Engineer: What surface does this antibody Fv cover on its target, a post-transcriptional regulator from Erysipelotrichales?

Analyst: Mainly one face of a helix and a neighbouring loop. The structures and outcomes here are all model predictions, untested by experiment.

Engineer: The target sequence is MYSINRLPKDIHFLIHSKAFEFGNEGIQKIDAQDIKDYLYNVTWKNKSELEYCDIIDDIMSLSFSVVFDYLKTKVIIEAKNKNISDFNDLIFK

The starting Fv, numbered sequentially along each chain, is VH: EVQLQQSGPELVKPGASVKMSCKASGYDFTLFDLHWVKQKPGQGLEWIGFIFELLGFYKYNEKFKGKATLTSDKSSSTAYMELSSLTSKDSAVYYCARELLFFFPLAYWGQGTTLTVSS VL: DVLMTQTPLSLPVSLGDQASISCRSSQSLLYPGGQTGFEWYLQKPGQSPKLLIYKGSIRLSGVPDRFSGSGSGTDFTLKISRVEAEDLGVYYCFQTLHFPLTFGGGTKLEIK

Heavy Leu55, in CDR-H2, rests against target Val75. Would Leu55→Arg be a gain or a loss for predicted binding?

Analyst: A predicted loss. The mutant has no reliable docked position. A long, charged side chain probably suits this nonpolar spot poorly.

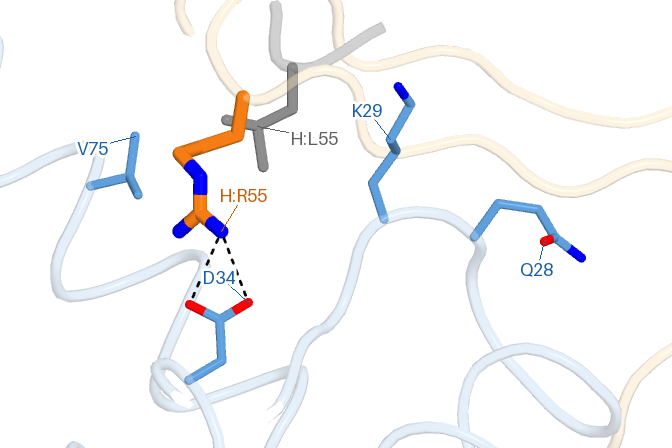
Heavy Leu55→Arg near target Gln28, Lys29, Asp34 and Val75, with the old side chain gray, the new one orange and target residues blue. Each close-up shows one of several predicted models, with close polar atoms joined by dashes; the text follows the consensus of the predictions, so the two can differ.

Engineer: Heavy Leu31, in CDR-H1, grazes target Ile76 and Lys80. Claim: the Leu31→Asn mutant is predicted to bind better than the current lead. Agree or disagree?

Analyst: Disagree; it is predicted to bind worse, and its placement becomes uncertain. Even light nonpolar contact with Ile76 may be worth keeping.

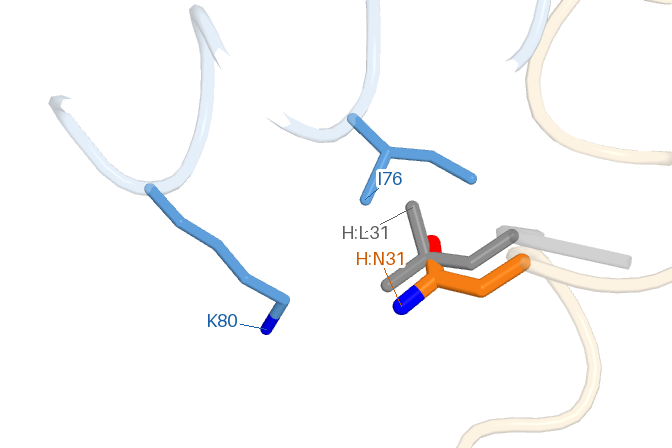
Heavy Leu31→Asn with target Ile76 and Lys80.

Engineer: Heavy Phe104, in CDR-H3, lies against target Ser65 and Phe68, and light Phe99, in CDR-L3, against Phe64 and Ser65. Would heavy Phe104→Leu + light Phe99→Tyr be expected to raise or lower binding?

Analyst: Neither; it is predicted to stay about the same. Tyr99 keeps the old ring's partners, while Leu104 has no lasting contact. Heavy Phe57 leaves target Asn24, and heavy Glu99 no longer sits near the like-charged target Asp69, so losses and gains may cancel.

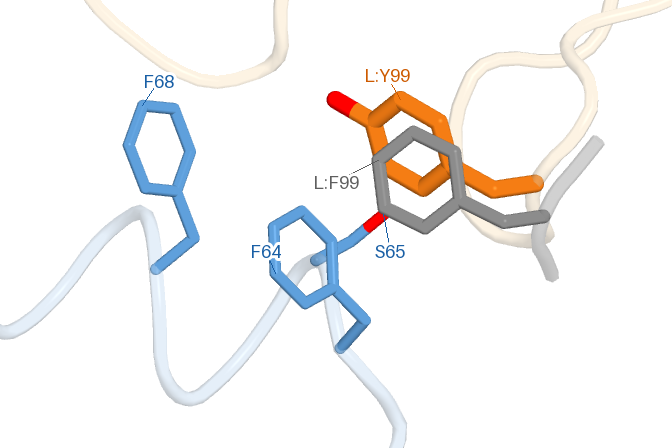
Light Phe99→Tyr with target Phe64, Ser65 and Phe68.

Engineer: Heavy Phe57, in CDR-H2, touches target Asn24, Gln28, Phe64 and Phe68, while heavy Leu31 skims Ile76 and Lys80. Would ordering Leu31→Phe + Phe57→Asn be expected to give me a better binder?

Analyst: No, a worse one by prediction, with no dependable pose. Asparagine could leave the target's aromatic rings poorly covered, but the substitutions' effects can't be separated.

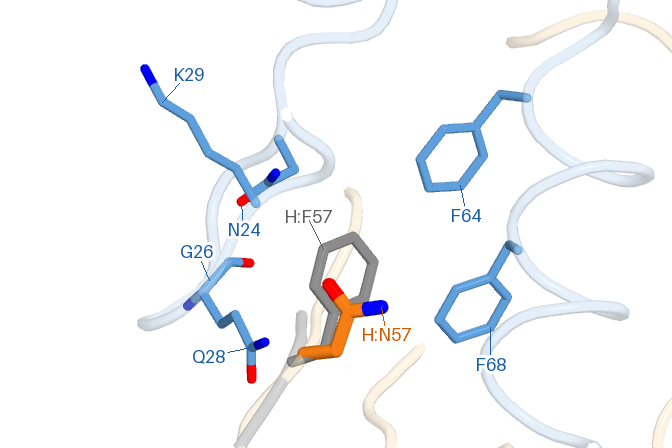
Heavy Phe57→Asn, laid onto the earlier design's pose, with target Asn24, Gly26, Gln28, Lys29, Phe64 and Phe68.

Engineer: Heavy Leu101, in CDR-H3, just brushes target Lys72. If the current lead acquires Leu101→Pro, which way does predicted binding move?

Analyst: Upward, most likely, and this becomes the current lead. Pro101 makes no persistent contact here. Heavy Phe57 leaves target Asn24 and heavy Glu99 parts from Asp69, but those shifts also occur without a gain in the Leu104 mutant. Proline may instead stiffen the loop in a useful shape.

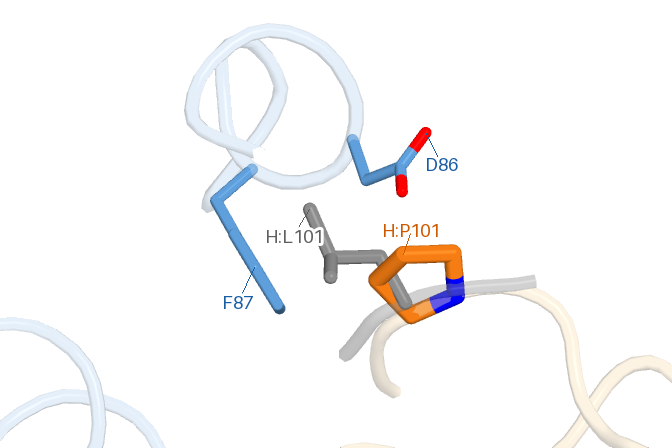
Heavy Leu101→Pro with target Asp86 and Phe87.

Engineer: Heavy Glu99, in CDR-H3, forms a salt bridge with target Lys72, and light Phe99 meets Phe64 and Ser65. What's the likely effect of heavy Glu99→Asp + light Phe99→Met?

Analyst: Likely a gain in modelled binding, so both carry forward. Asp99 keeps the bridge and Met99 keeps Phe64. Light Leu97 gains a backbone hydrogen bond to target Ser63 and heavy Lys59 meets Asn24, though heavy Phe102 leaves Lys72. A shorter acid and a flexible methionine may let the loops settle better, but neither earns the credit alone.

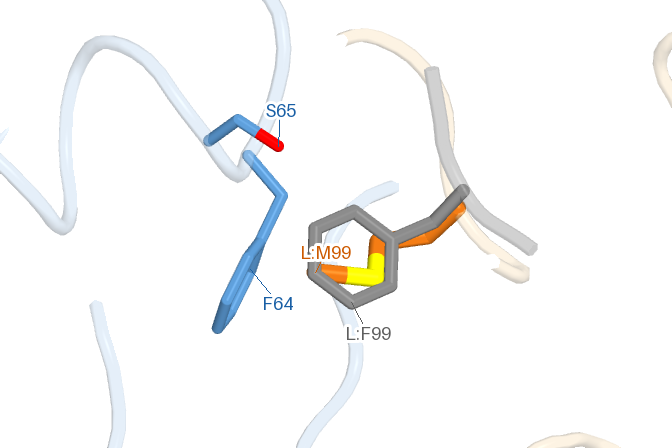
Light Phe99→Met with target Phe64 and Ser65.

Engineer: Heavy Phe57 now touches target Gln28, Lys29, Ile30, Phe68 and Leu71. Would Phe57→Leu be a gain or a loss?

Analyst: A computed gain, and it joins the current lead. Leu57 nestles against Asn24, Ile30 and Phe68, while heavy Asp33 reaches Phe68 and heavy Phe102 regains Lys72. Leucine seems to fit better between the target's loop and helix while staying hydrophobic.

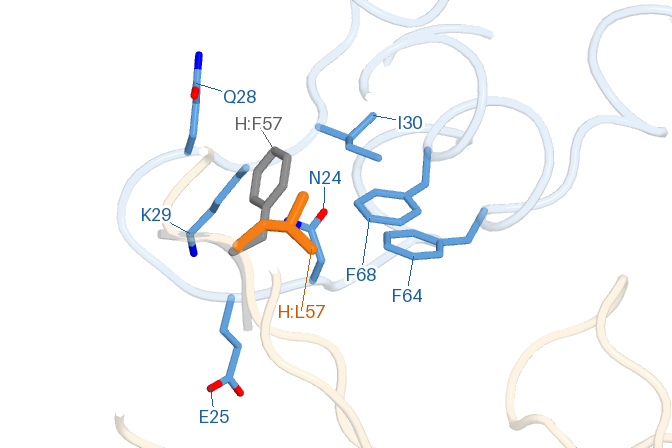
Heavy Phe57→Leu with target Asn24, Glu25, Gln28, Lys29, Ile30, Phe64 and Phe68.

Engineer: Heavy Asp28, in CDR-H1, touches target Leu90, and heavy Arg98, at the base of CDR-H3, has no regular target partner. Claim: Asp28→Thr + Arg98→Phe improves on the current lead. Agree?

Analyst: Disagree; it is modelled to bind far worse. Thr28 adds a hydrogen bond to Leu90's backbone and heavy Pro101 reaches Ile76, but heavy Leu57 loses Ile30 and heavy Phe102 loses Lys72. Arg98 may support the loop from within the antibody, though either substitution could be responsible.

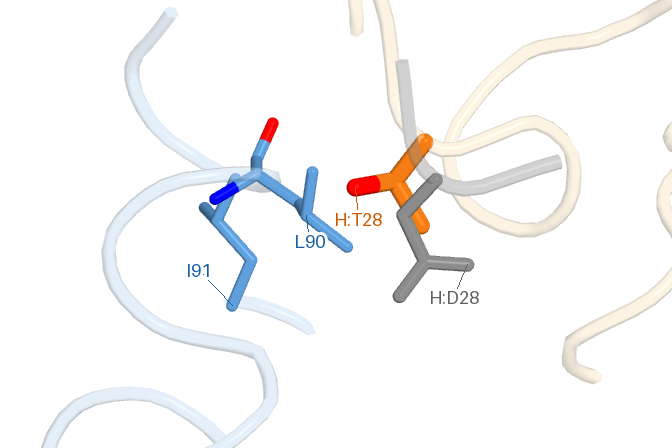
Heavy Asp28→Thr with target Leu90 and Ile91.

Engineer: Heavy Tyr58, in CDR-H2, lies along target Glu25 and Gly26, bonding backbone to backbone with Glu25. Would Tyr58→Ile be expected to raise or lower binding?

Analyst: Lower it, most likely. Ile58 makes a backbone hydrogen bond to Asn24 instead, and the packing disappears. In this setting the ring may help hold the two loops in register.

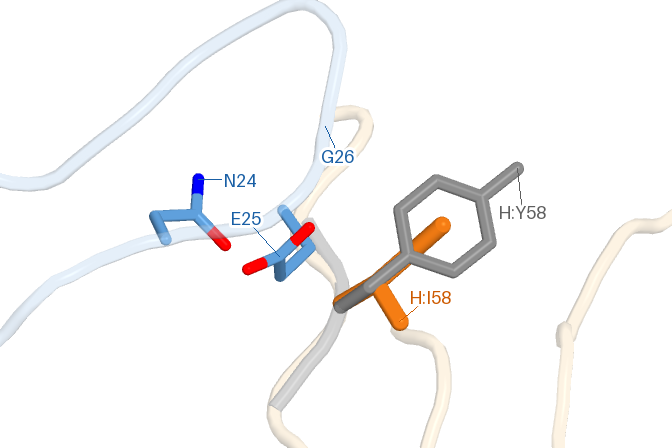
Heavy Tyr58→Ile with target Asn24, Glu25 and Gly26.

Engineer: Heavy Phe32, in CDR-H1, has only glancing contact with target Leu90 and Ile91. Would ordering Phe32→Val be expected to give me a better binder?

Analyst: No, a worse one is predicted. Val32 holds no consistent contact, and heavy Phe102 loses target Asp69 and Lys72. The large ring may prop up neighbouring CDR-H3.

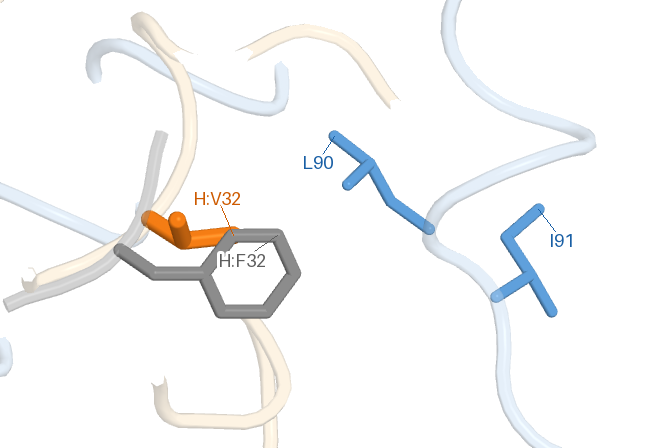
Heavy Phe32→Val with target Leu90 and Ile91.

Engineer: Heavy Leu55 sits on target Val75, and heavy Arg98 has no stable target contact. With Leu55→Met + Arg98→Leu, which way does computed binding move?

Analyst: Sharply downward, most likely. Met55 keeps Val75 and adds Leu71, and Leu98 remains unengaged. CDR-H3 rearranges: Phe102 trades target Asp69 and Lys72 for Ile77, and Phe103 loses its backbone hydrogen bond to Asp69. Both mutants lacking Arg98 fare much worse, suggesting a structural role, although neither isolates it.

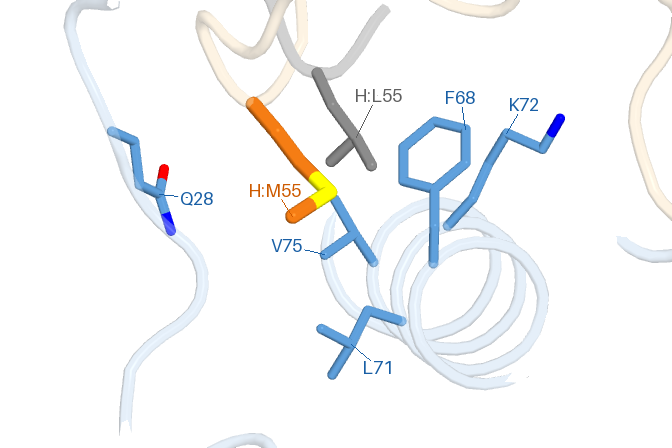
Heavy Leu55→Met with target Gln28, Phe68, Leu71, Lys72 and Val75.

Engineer: Heavy Leu57 contacts target Asn24, Ile30 and Phe68. What's the likely effect of Leu57→Thr?

Analyst: Likely a loss in predicted binding. Thr57 retains only Phe68. It is probably too short and polar to fill the space, so leucine's advantage over phenylalanine doesn't mean smaller is always better.

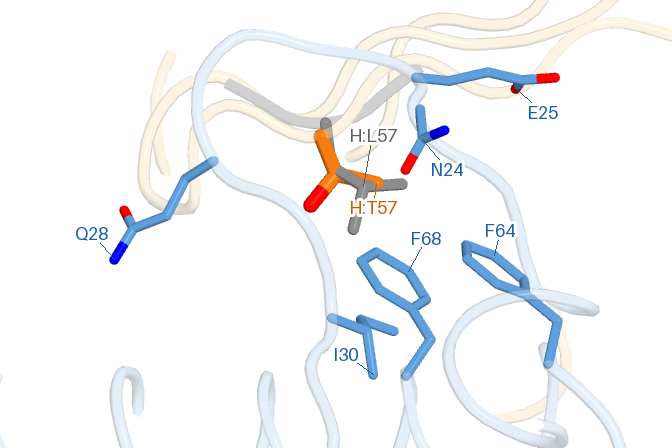
Heavy Leu57→Thr with target Asn24, Glu25, Gln28, Ile30, Phe64 and Phe68.

Engineer: Heavy Phe52, in CDR-H2, presses against target Phe68 and Lys72. Would Phe52→Tyr be a gain or a loss?

Analyst: A large predicted loss. Tyr52 touches the same residues, so the contacts don't explain it. Perhaps the hydroxyl is buried without a hydrogen-bonding partner.

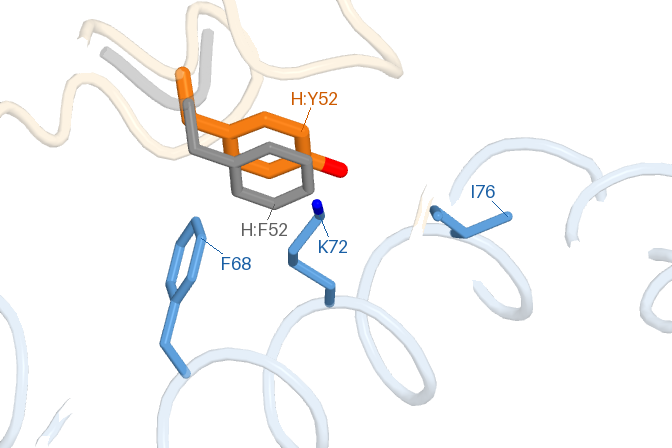
Heavy Phe52→Tyr with target Phe68, Lys72 and Ile76.

Engineer: Heavy Asp33, in CDR-H1, touches target Phe68 and forms a salt bridge with Lys72. Heavy Tyr58 covers Glu25 and Gly26, with its backbone bond to Glu25. Claim: Asp33→Asn + Tyr58→Ile beats the current lead. Agree?

Analyst: Agree, it is predicted to bind better, and both carry forward. Asn33 keeps Phe68 but gives up the bridge. This time Ile58 preserves the Glu25 bond and touches Gly26. Heavy Leu31 settles onto Ile76, although Leu57 loses Ile30 and Phe102 loses Lys72. Since Ile58 alone fares worse on the same lead, Asn33 appears to make the difference, at least in this pairing. A neutral amide may be easier to bury beside Phe68.

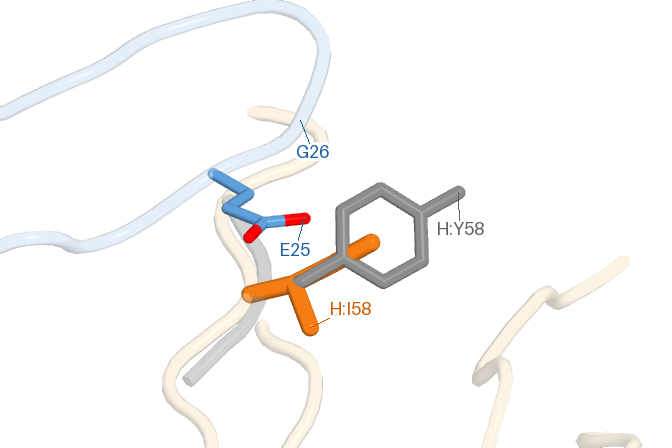
Heavy Tyr58→Ile with target Glu25 and Gly26.

Engineer: Light Tyr31, in CDR-L1, lies over target Ser65 and Val66. Would Tyr31→Asn be predicted to raise or lower binding?

Analyst: Lower it, most likely. Asn31 keeps only Val66, which light Pro32 no longer touches. Heavy Phe103 moves onto Ser65 and Val66, but apparently can't replace the tyrosine's broad cover.

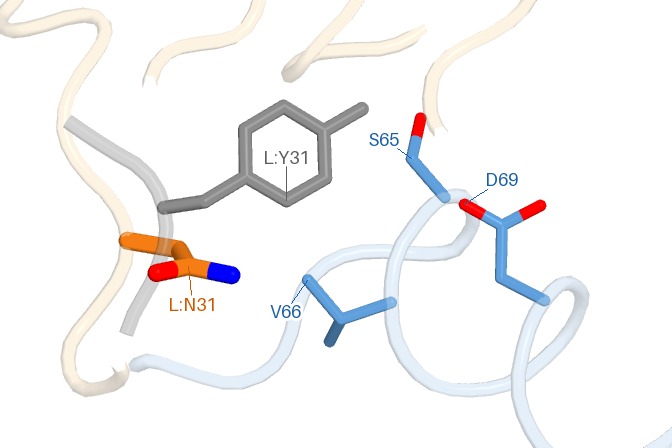
Light Tyr31→Asn with target Ser65, Val66 and Asp69.

Engineer: Heavy Gly56, in CDR-H2, bonds backbone to backbone with target Ile27, and heavy Phe102, in CDR-H3, leans on Asp69. Would ordering Gly56→Lys + Phe102→Thr be expected to give me a better binder?

Analyst: No, an equivalent one by prediction, so the current lead stays. Lys56 keeps the bond and adds packing against Ile27. Thr102 only skims Asp69 and Thr73, and light Tyr31 loses Ser65. Both positions may be tolerant, or the effects may offset each other.

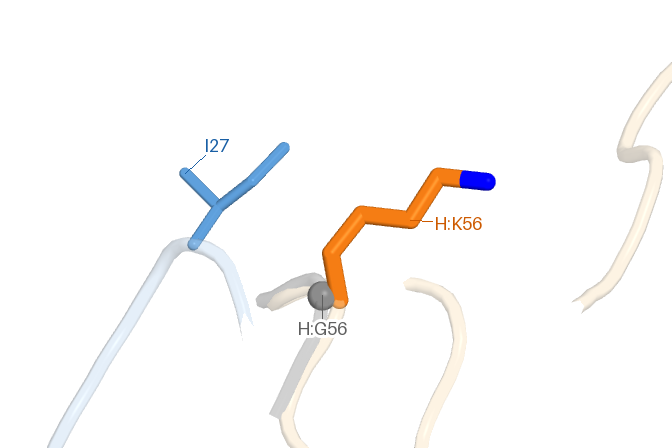
Heavy Gly56→Lys with target Ile27.

Engineer: Which design is best overall?

Analyst: The one carrying heavy Asp33→Asn + Phe57→Leu + Tyr58→Ile + Glu99→Asp + Leu101→Pro and light Phe99→Met. It is predicted to bind far better than the start, with a confidently modelled interface.

Its sequence is VH: EVQLQQSGPELVKPGASVKMSCKASGYDFTLFNLHWVKQKPGQGLEWIGFIFELLGLIKYNEKFKGKATLTSDKSSSTAYMELSSLTSKDSAVYYCARDLPFFFPLAYWGQGTTLTVSS VL: DVLMTQTPLSLPVSLGDQASISCRSSQSLLYPGGQTGFEWYLQKPGQSPKLLIYKGSIRLSGVPDRFSGSGSGTDFTLKISRVEAEDLGVYYCFQTLHMPLTFGGGTKLEIK

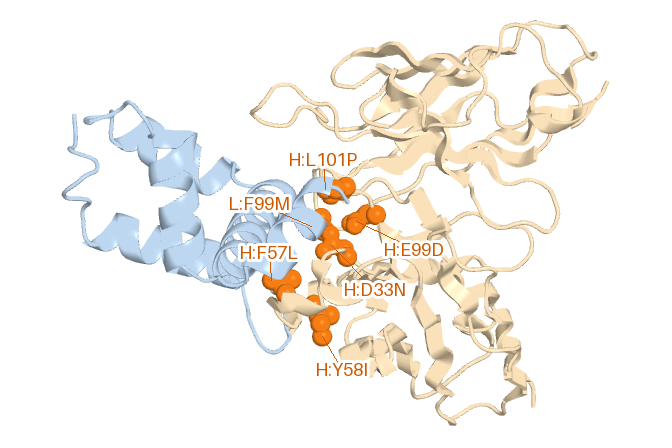
The whole final complex, with the target pale blue, the binder pale orange and side chains that differ from the start as orange spheres.

Engineer: So what does this target want from a binder?

Analyst: The predictions favor hydrophobic cover along its helix. Heavy Phe50, Phe52, Leu57 and Phe104 gather around target Phe68, with neutral Asn33 alongside, and heavy Leu31, Leu54 and Leu55 cover the Val75 and Ile76 end. At the other end, light Met99 meets Phe64 and light Tyr31 shields Ser65 and Val66.

Backbone hydrogen bonds appear to set the alignment: heavy Leu55, Gly56 and Ile58 pair with the target loop from Glu25 to Gln28, light Thr96 and Leu97 hold Ser65, and heavy Pro101 and Phe103 reach Lys72 and Asp69. Salt bridges sit at the edges, from heavy Lys65 to target Glu25 and heavy Asp28 to target Lys80.

The predictions also favor proline at heavy 101 and keeping heavy Phe32 and probably Arg98, which may shape the loops. They argue against a hydroxyl on heavy Phe52, arginine at heavy 55, small polar residues at heavy 31, heavy 57 or light 31, and heavy Ile58 without Asn33.